The target was a DUF4019 domain-containing protein from an unclassified Massilia, possibly a single domain of it: MKKMIATALAACVLVANPAFAQDSKALAAAHGSAQRWLKLVDKEDYSGAWDASASDVRANTPKMAWNMLLSATHLPLGQLRVRKLKSTALDAGGKRVSFEFDSEFEKDNKVLEKVTTVLDKDGAWRVTGYSVSAD

The starting antibody Fv, with its heavy chain (HC) and light chain (LC) each numbered sequentially, was: VH: EVQLLESGGGLVQPGGSLRLSCAASGFTFSLHRMSWVRQAPGKGLEWVSAISPFGLQIYYADSVKGRFTISRDNSKNTLYLQMNSLRDEDTAVYYCAKNGGGIGLYYFEDWGQGTLVTVSS VL: DIQMTQSPSSLSASVGDRVTITCQASQDVGFNLNWYQQRPGKAPKLLIFEVDNLHTGVPSRFSGSGSGTDFTFTISSLQPEDIATYYCQQYHKGIYTFGQGTKLEIK

Co-folded model of the target and the binder:
Amino acid sequence: MKKMIATALAACVLVANPAFAQDSKALAAAHGSAQRWLKLVDKEDYSGAWDASASDVRANTPKMAWNMLLSATHLPLGQLRVRKLKSTALDAGGKRVSFEFDSEFEKDNKVLEKVTTVLDKDGAWRVTGYSVSAD
Amino acid sequence: EVQLLESGGGLVQPGGSLRLSCAASGFTFSLHRMSWVRQAPGKGLEWVSAISPFGLQIYYADSVKGRFTISRDNSKNTLYLQMNSLRDEDTAVYYCAKNGGGIGLYYFEDWGQGTLVTVSS
Amino acid sequence: DIQMTQSPSSLSASVGDRVTITCQASQDVGFNLNWYQQRPGKAPKLLIFEVDNLHTGVPSRFSGSGSGTDFTFTISSLQPEDIATYYCQQYHKGIYTFGQGTKLEIK
């Protein structure tokens, strides 16, 4: 199965649209937030990832339960080798951005990671959802 | 393929007890929040209870608090619902339902076919 | 607990019609609003998750929109196989709530 890095193609398609400039700022902020959050997960700093998550995550998921879930999710995968952005989707309200990554880990080289960010109550983009689908 | 197979339903008198089971396969059971959802004959869907992957977060609908206990055995890929002090209004088809695997995924991605519980005097 | 008011309770439409079903939450549920189809005698099936995302294998004639408290489910061109009851469902602070359902019939 071949997959494309959609972010580069989407940026090329959207360059000529003035509304794209506003969406590009939101997408860039959301993407940076997702990348910083994923870096914490990659070094197994799950408590730090919790601290950096959206307010709804911190309200809905106790930190210990979170640490256990992320650890259990990543234990059978091993360390990350490569992460390639596959797609980016901004919702119609402009307050939620979802990212899909084609990722390779030590123990599984066909992993789809989904990261969802929201514009949180304080105006910062933060991760509100994360899932892993492995072949 | 995801499969959720409920069992343990039957006919019981008010005040009685039943234990429902849901055998799961085709996904990593221990990474998913699981729920029981019920549907009385001719009525809509009613969420009953949910349990987090490691059992650290457990929630109940007000209508069943103190009477029902949700549990899971991750080594057997099985979800349970212990139903005590059953009432006529607990008569329903009980569905086992699975959330998406991950954080912030609060939709019921897959459902079993249900098991009927009839509470009748 | 959050109340979900789903409208209409039932409707009949012709093949090819645009069908719209609404859900209103008593409080802001963010993006935690999902839609299910239940065909007669069958278990429910996820159609749309997190407001507007189609679940795998769901035809593109189905769509969702809305935010906060007001949400809409649309079938752009009704097909005979769409005879079912449709439910919205929210999540807030550990608790799931379904709307009462909308029974859809074909004229």

All structures and effects on binding were computed from predicted complexes, not measured.

With LC Y91K, the complex was predicted to be about as stable as the starting one. The tyrosine, in CDR-L3, had rested against N60 in a target helix, and the lysine hydrogen-bonded to the same residue. This exchange brought no evident advantage, so the starting design remained the template.

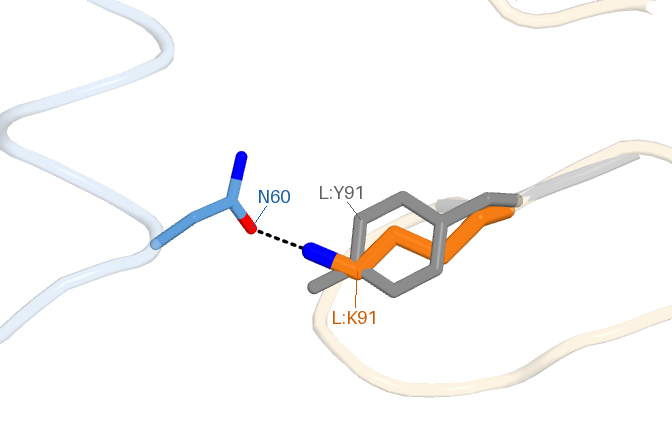
LC Y91K beside target N60, with the old side chain in gray, the new one in orange and target residues in blue. Dashes in these pictures mark polar contacts in a single prediction; some don't hold up in repeat predictions, and the text doesn't count them.

The LC F31R/D52S mutant bound much more loosely in the model and was discarded. LC F31, in CDR-L1, had lain against target strand residues R96 and V118, whereas arginine only grazed target D56 and R96. In CDR-L2, serine lost the salt bridge from LC D52 to target R96 and kept just a faint contact with D91. Removing an acid and adding a base near a target arginine was probably unfavorable, and a new hydrogen bond from HC Y106 to target T61 did not compensate.

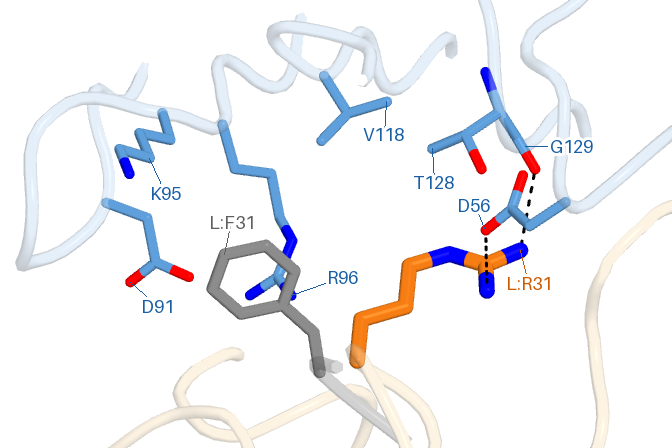
LC F31R with nearby target residues, including D56, R96 and V118.

When LC K93H was introduced, predicted binding was essentially untouched. Both lysine and histidine at this CDR-L3 position made only marginal contact with target N60, suggesting that the side chain contributed little. The template was unchanged.

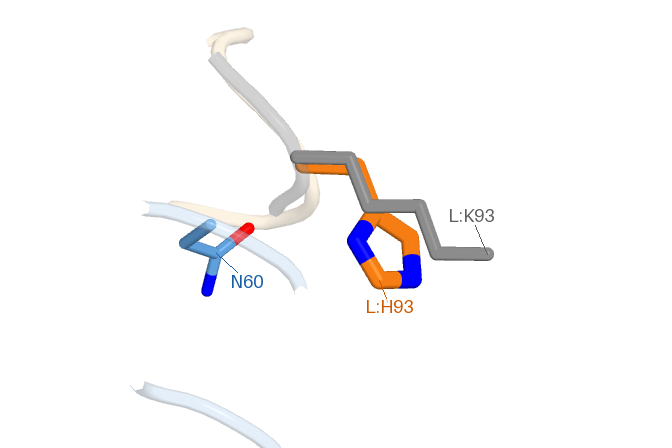
LC K93H and target N60.

Under LC Y91H, computed binding improved, and this mutant became the template. Histidine touched target N60 more lightly than tyrosine had. Elsewhere, LC F31 gained contact with target K95, while HC P53 lost contact with target L69. A compact ring may have fitted better than either tyrosine or lysine, but the contacts did not clearly explain the gain.

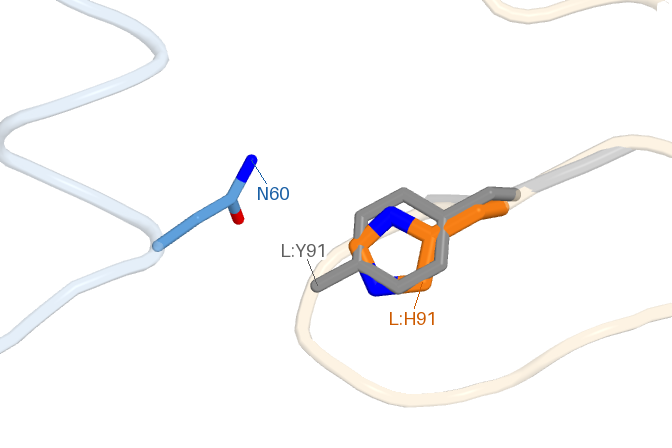
LC Y91H and target N60.

HC L105T with LC N32Y/N53R appeared to help predicted binding, and all three mutations were carried forward. Both asparagines had scarcely reached the target. LC Y32 now lay against target D56, and LC R53 ran alongside target R96 and hydrogen-bonded to S98 and T116. Arginines can stack despite their like charges, and these hydrogen bonds may have offset the repulsion. In CDR-H3, HC T105 gave up the leucine's slight contact with target S131, while neighboring HC Y106 engaged target N60 and T61. LC F31 lost contact with target D91 and R96. The longer LC side chains plausibly helped, although no mutation was tested alone.

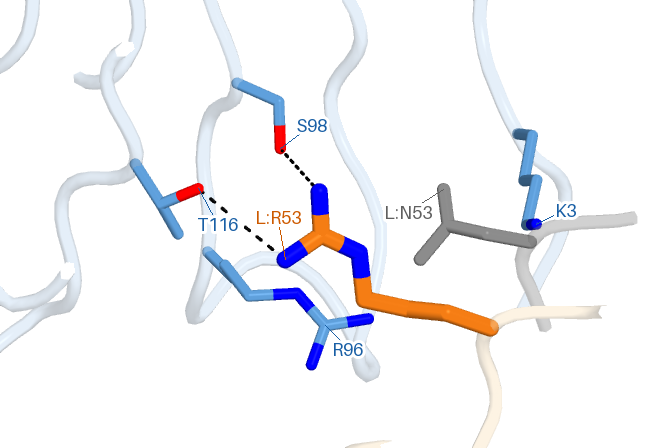
LC N53R with target K3, R96, S98 and T116.

The mutant combining HC G101T with LC F31K/R53Y was predicted to be a weaker binder than the template and was dropped. LC K31 traded the phenylalanine's nonpolar contacts with target A92 and V118 for hydrogen bonds to T128. LC Y53 contacted and hydrogen-bonded to target R96 but lacked the bonds to S98 and T116, and the backbone bond from LC E50 to target R96 also disappeared. HC T101, like the glycine, only brushed the target near S131. The new polar contacts apparently could not replace those lost.

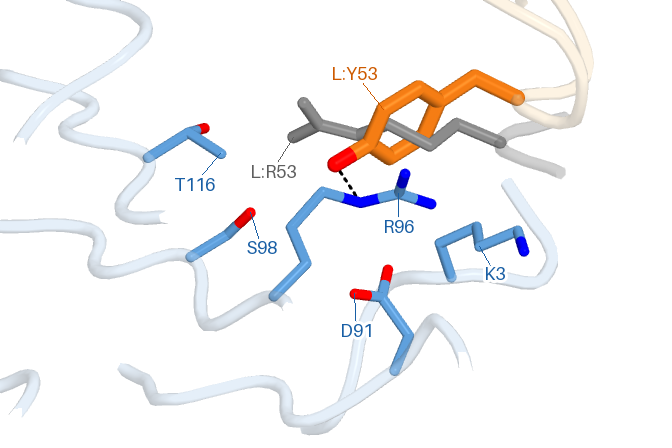
LC R53Y with target residues including R96, S98 and T116.

With HC G100P, the modelled complex was about as stable as before, and the template was retained. Neither residue at this CDR-H3 position made a persistent target contact. LC F31 regained target R96, while contacts of HC F54, I103 and Y106 with target A72, Y130 and T61, respectively, were lost. The loop seemed to tolerate a rigid residue here without benefiting from it.

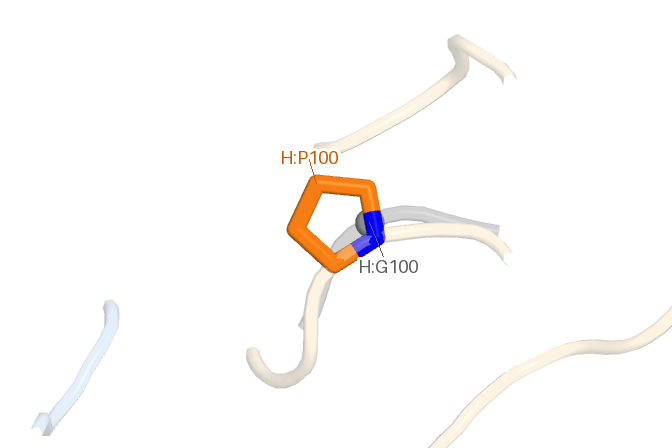
HC G100P, with no target residue close enough to be drawn.

Once HC Y59P and LC Y32P/R53G were introduced, the antibody was predicted to bind more loosely, and the mutant was set aside. LC P32 touched target R96 instead of D56, and LC G53 abandoned the arginine's contacts with target R96, S98 and T116. HC position 59 had no lasting target contact in either form, although proline could have disturbed CDR-H2, where HC F54 and L56 lost target A72 and M68, respectively. Either the LC losses or the altered backbone could have been responsible.

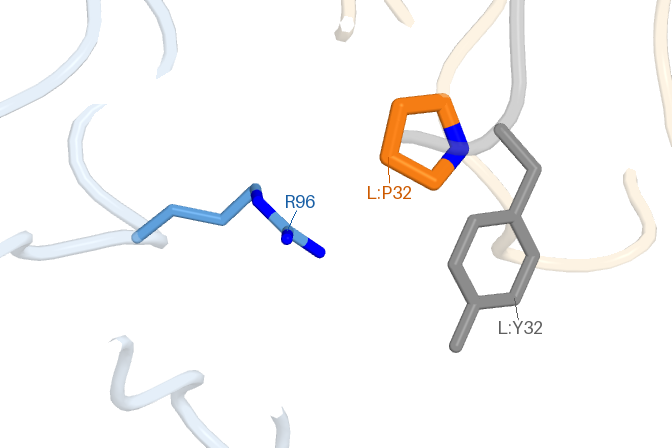
LC Y32P and target R96, with the previous binder laid onto the new pose.

When HC I103F was made alone, predicted binding was compromised, so isoleucine was kept. This CDR-H3 residue had nestled among target W66, L69, L70 and Y130, with a backbone-to-backbone hydrogen bond to Y130. Phenylalanine preserved that bond and the W66 and Y130 contacts, but exchanged the two leucines for target W37, V57, T128 and G129. LC F31 and Y32 gained contacts with target T128, while HC Y106 lost contacts with target N60 and T61. The ring reached more residues, yet the branched aliphatic side chain probably matched this hydrophobic site better.

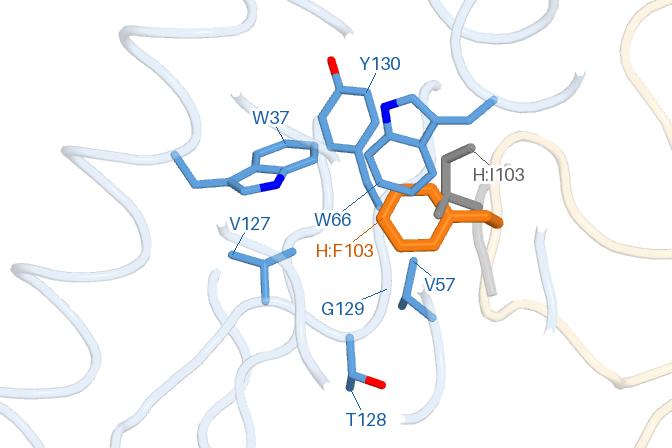
HC I103F among target residues including W37, V57, W66 and Y130.

Computed binding was impaired under HC G101E/Y106F with LC Y32S, and the template stood. HC F106 still lay against target N60 but, lacking a hydroxyl, lost the hydrogen bonds to the N60 backbone and T61. LC S32 no longer reached target D56, and HC E101 only skimmed target S131 and V132. HC L31 also lost target L69. Removal of the two tyrosines was the likeliest cause, though their effects could not be separated.

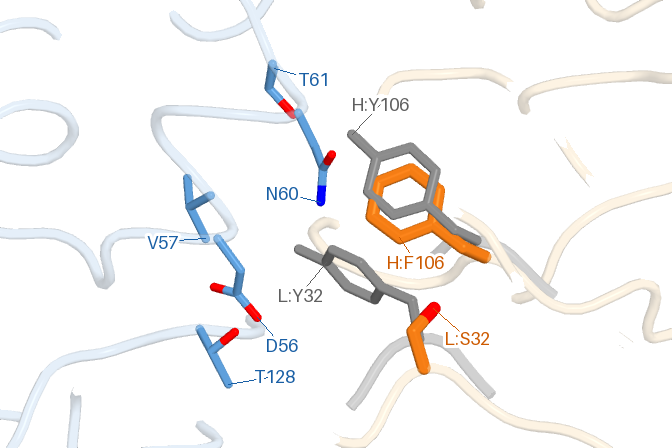
HC Y106F and LC Y32S with target residues including D56, N60 and T61.

HC L56K/G104D seemed to strengthen binding in the model, and the mutant became the template. In CDR-H2, HC K56 kept the leucine's contact with target M68 and added M64, presumably through its long aliphatic stem. HC G104 had only grazed target T128, whereas aspartate lay against target V57 and hydrogen-bonded to T61. LC Y32 also gained a hydrogen bond to the target D56 backbone. Both mutations extended the interface, and either or both could have supplied the gain.

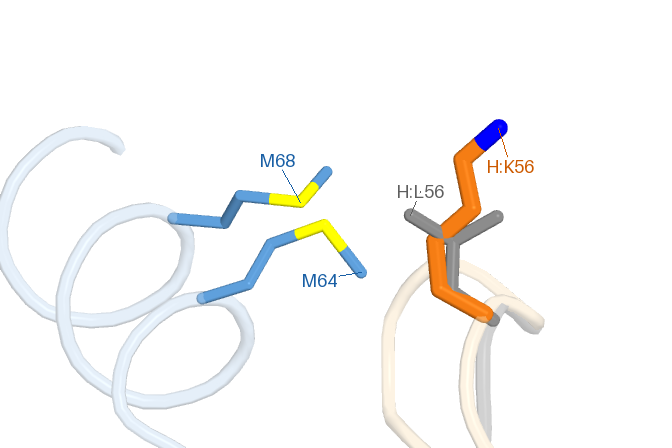
HC L56K with target M64 and M68.

Built from this template, the HC F54L/Y106F and LC Y32H mutant was the weaker predicted binder and was not kept. HC F54, in CDR-H2, had spanned target helix residues M68, L69 and A72, but leucine reached only M68. HC F106 again lacked the hydrogen bonds to target N60 and T61, and HC L31 again lost target L69. LC H32 hydrogen-bonded to target D56 but gave up the tyrosine's close fit against D56 and N60. The smaller side chains together appeared to cover the target less well.

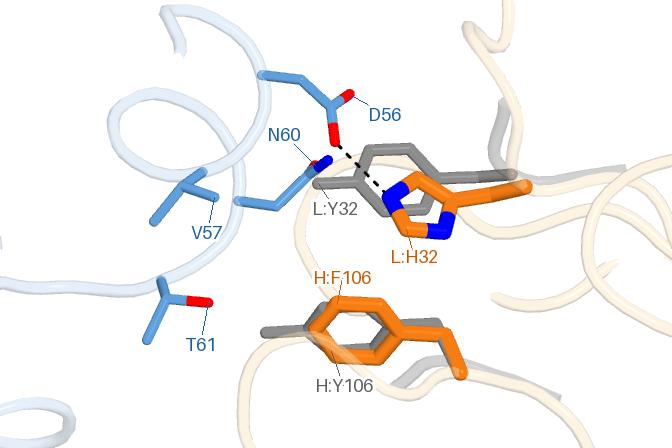
LC Y32H and HC Y106F with target D56, V57, N60 and T61.

With HC G101N and LC Y32R/R53G, the complex was predicted to be less stable, and the template was retained. HC N101 formed hydrogen bonds that glycine had not, to target S133 and the V132 backbone. LC R32 replaced the tyrosine's contacts with a salt bridge to target D56. However, LC G53 lost target R96, S98 and T116, and both LC F31 and D52 lost target A92. These losses on the strand side of the site may have outweighed the added polar interactions.

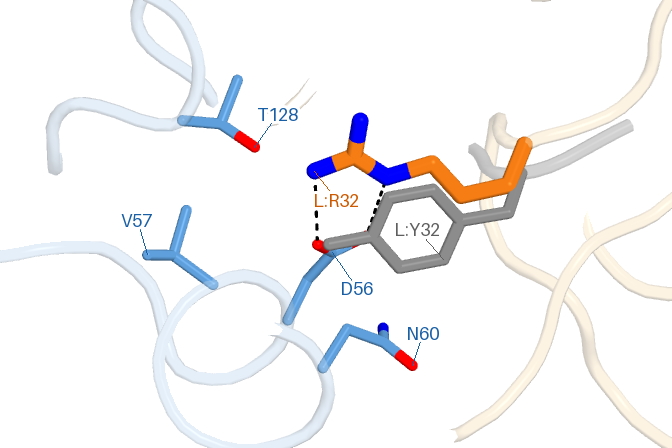
LC Y32R with target D56, V57, N60 and T128.

The mutant carrying HC L31F/G102K and LC R53A was computed to bind far more loosely and was discarded. It could not be placed reliably on the target, so its contacts were unknown. In the template, HC L31 in CDR-H1 had rested against target L69 and A72, and HC G102 had lain near target L69, Y130 and S131. Bulkier residues might have crowded this region, while alanine could not have formed the side-chain hydrogen bonds of LC R53.

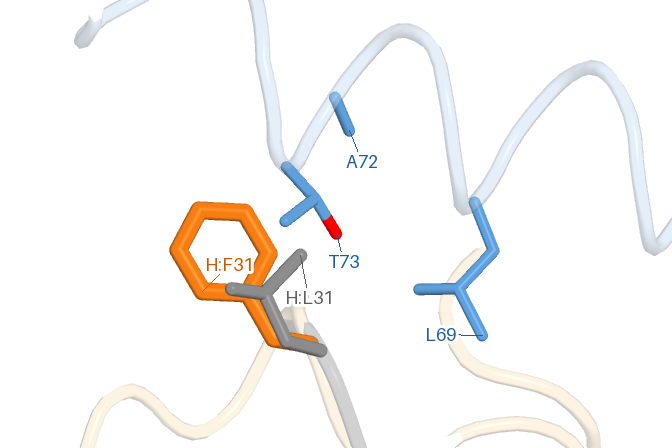
HC L31F with target L69, A72 and T73, the mutant being laid onto the earlier design's pose.

When HC I103V and LC R53W were combined, predicted binding was severely compromised, and neither was adopted. Valine preserved most of the isoleucine's contacts, including the backbone bond, and lost only target G129. Tryptophan lay against target A89, R96 and S98 without the hydrogen bonds to S98 and T116. LC F31 and D52 lost target A92, and LC Y32 lost its close fit against target D56. The bulky ring may have displaced the LC loops, although a contribution from valine could not be excluded.

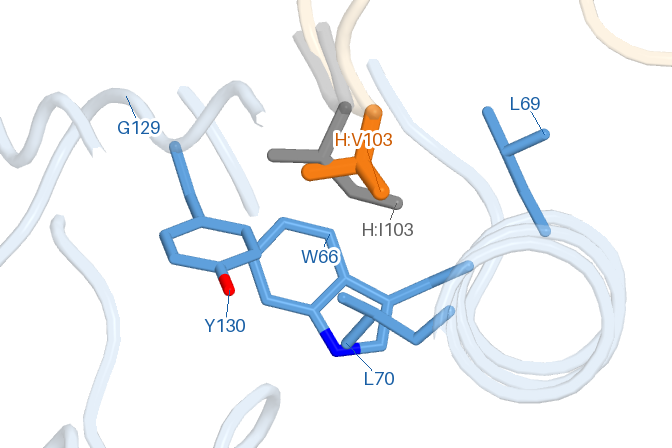
HC I103V with target W66, L69, L70, G129 and Y130.

The best design overall carried HC L56K/G104D/L105T and LC N32Y/N53R/Y91H. It had a confidently modelled interface and was predicted to bind far better than the starting antibody: VH: EVQLLESGGGLVQPGGSLRLSCAASGFTFSLHRMSWVRQAPGKGLEWVSAISPFGKQIYYADSVKGRFTISRDNSKNTLYLQMNSLRDEDTAVYYCAKNGGGIDTYYFEDWGQGTLVTVSS VL: DIQMTQSPSSLSASVGDRVTITCQASQDVGFYLNWYQQRPGKAPKLLIFEVDRLHTGVPSRFSGSGSGTDFTFTISSLQPEDIATYYCQQHHKGIYTFGQGTKLEIK

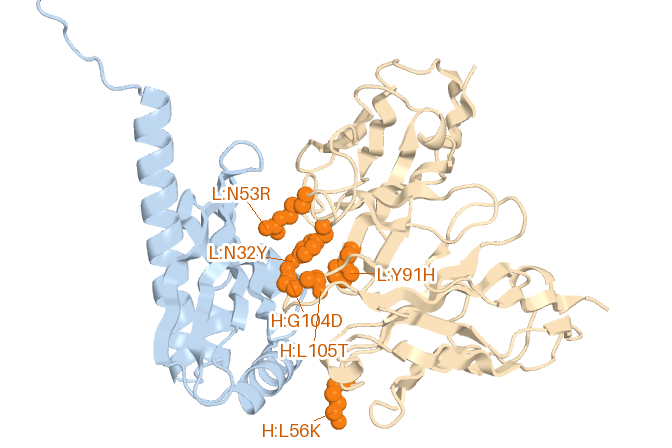
The final complex, with the target in pale blue, the binder in pale orange and side chains differing from the start as orange spheres.

Taken together, the predictions favored hydrophobic coverage of the target helix from M64 to A72, supplied by HC L31, P53, F54 and the stem of K56. They favored isoleucine at HC 103, set against target W66, L69 and L70 and backbone-bonded to Y130. Around target D56, V57, N60 and T61, the preferred side chains combined close contact with hydrogen-bonding capacity: tyrosine at LC 32 and HC 106, aspartate at HC 104 and histidine at LC 91. On the strand side, the best design used an aromatic LC F31 against target A92 and V118, an acidic LC D52 paired with target R96, and LC R53 reaching target S98 and T116.

The predictions argued against phenylalanine at HC 103, basic residues at LC 31, removal of the HC Y106 hydroxyl, and any tested replacement of LC Y32 or R53. Apart from the first, these cautions rested on combined mutations. Substitutions at HC 100 and LC 93 made little difference, and new hydrogen bonds or salt bridges did not rescue mutants that gave up established contacts.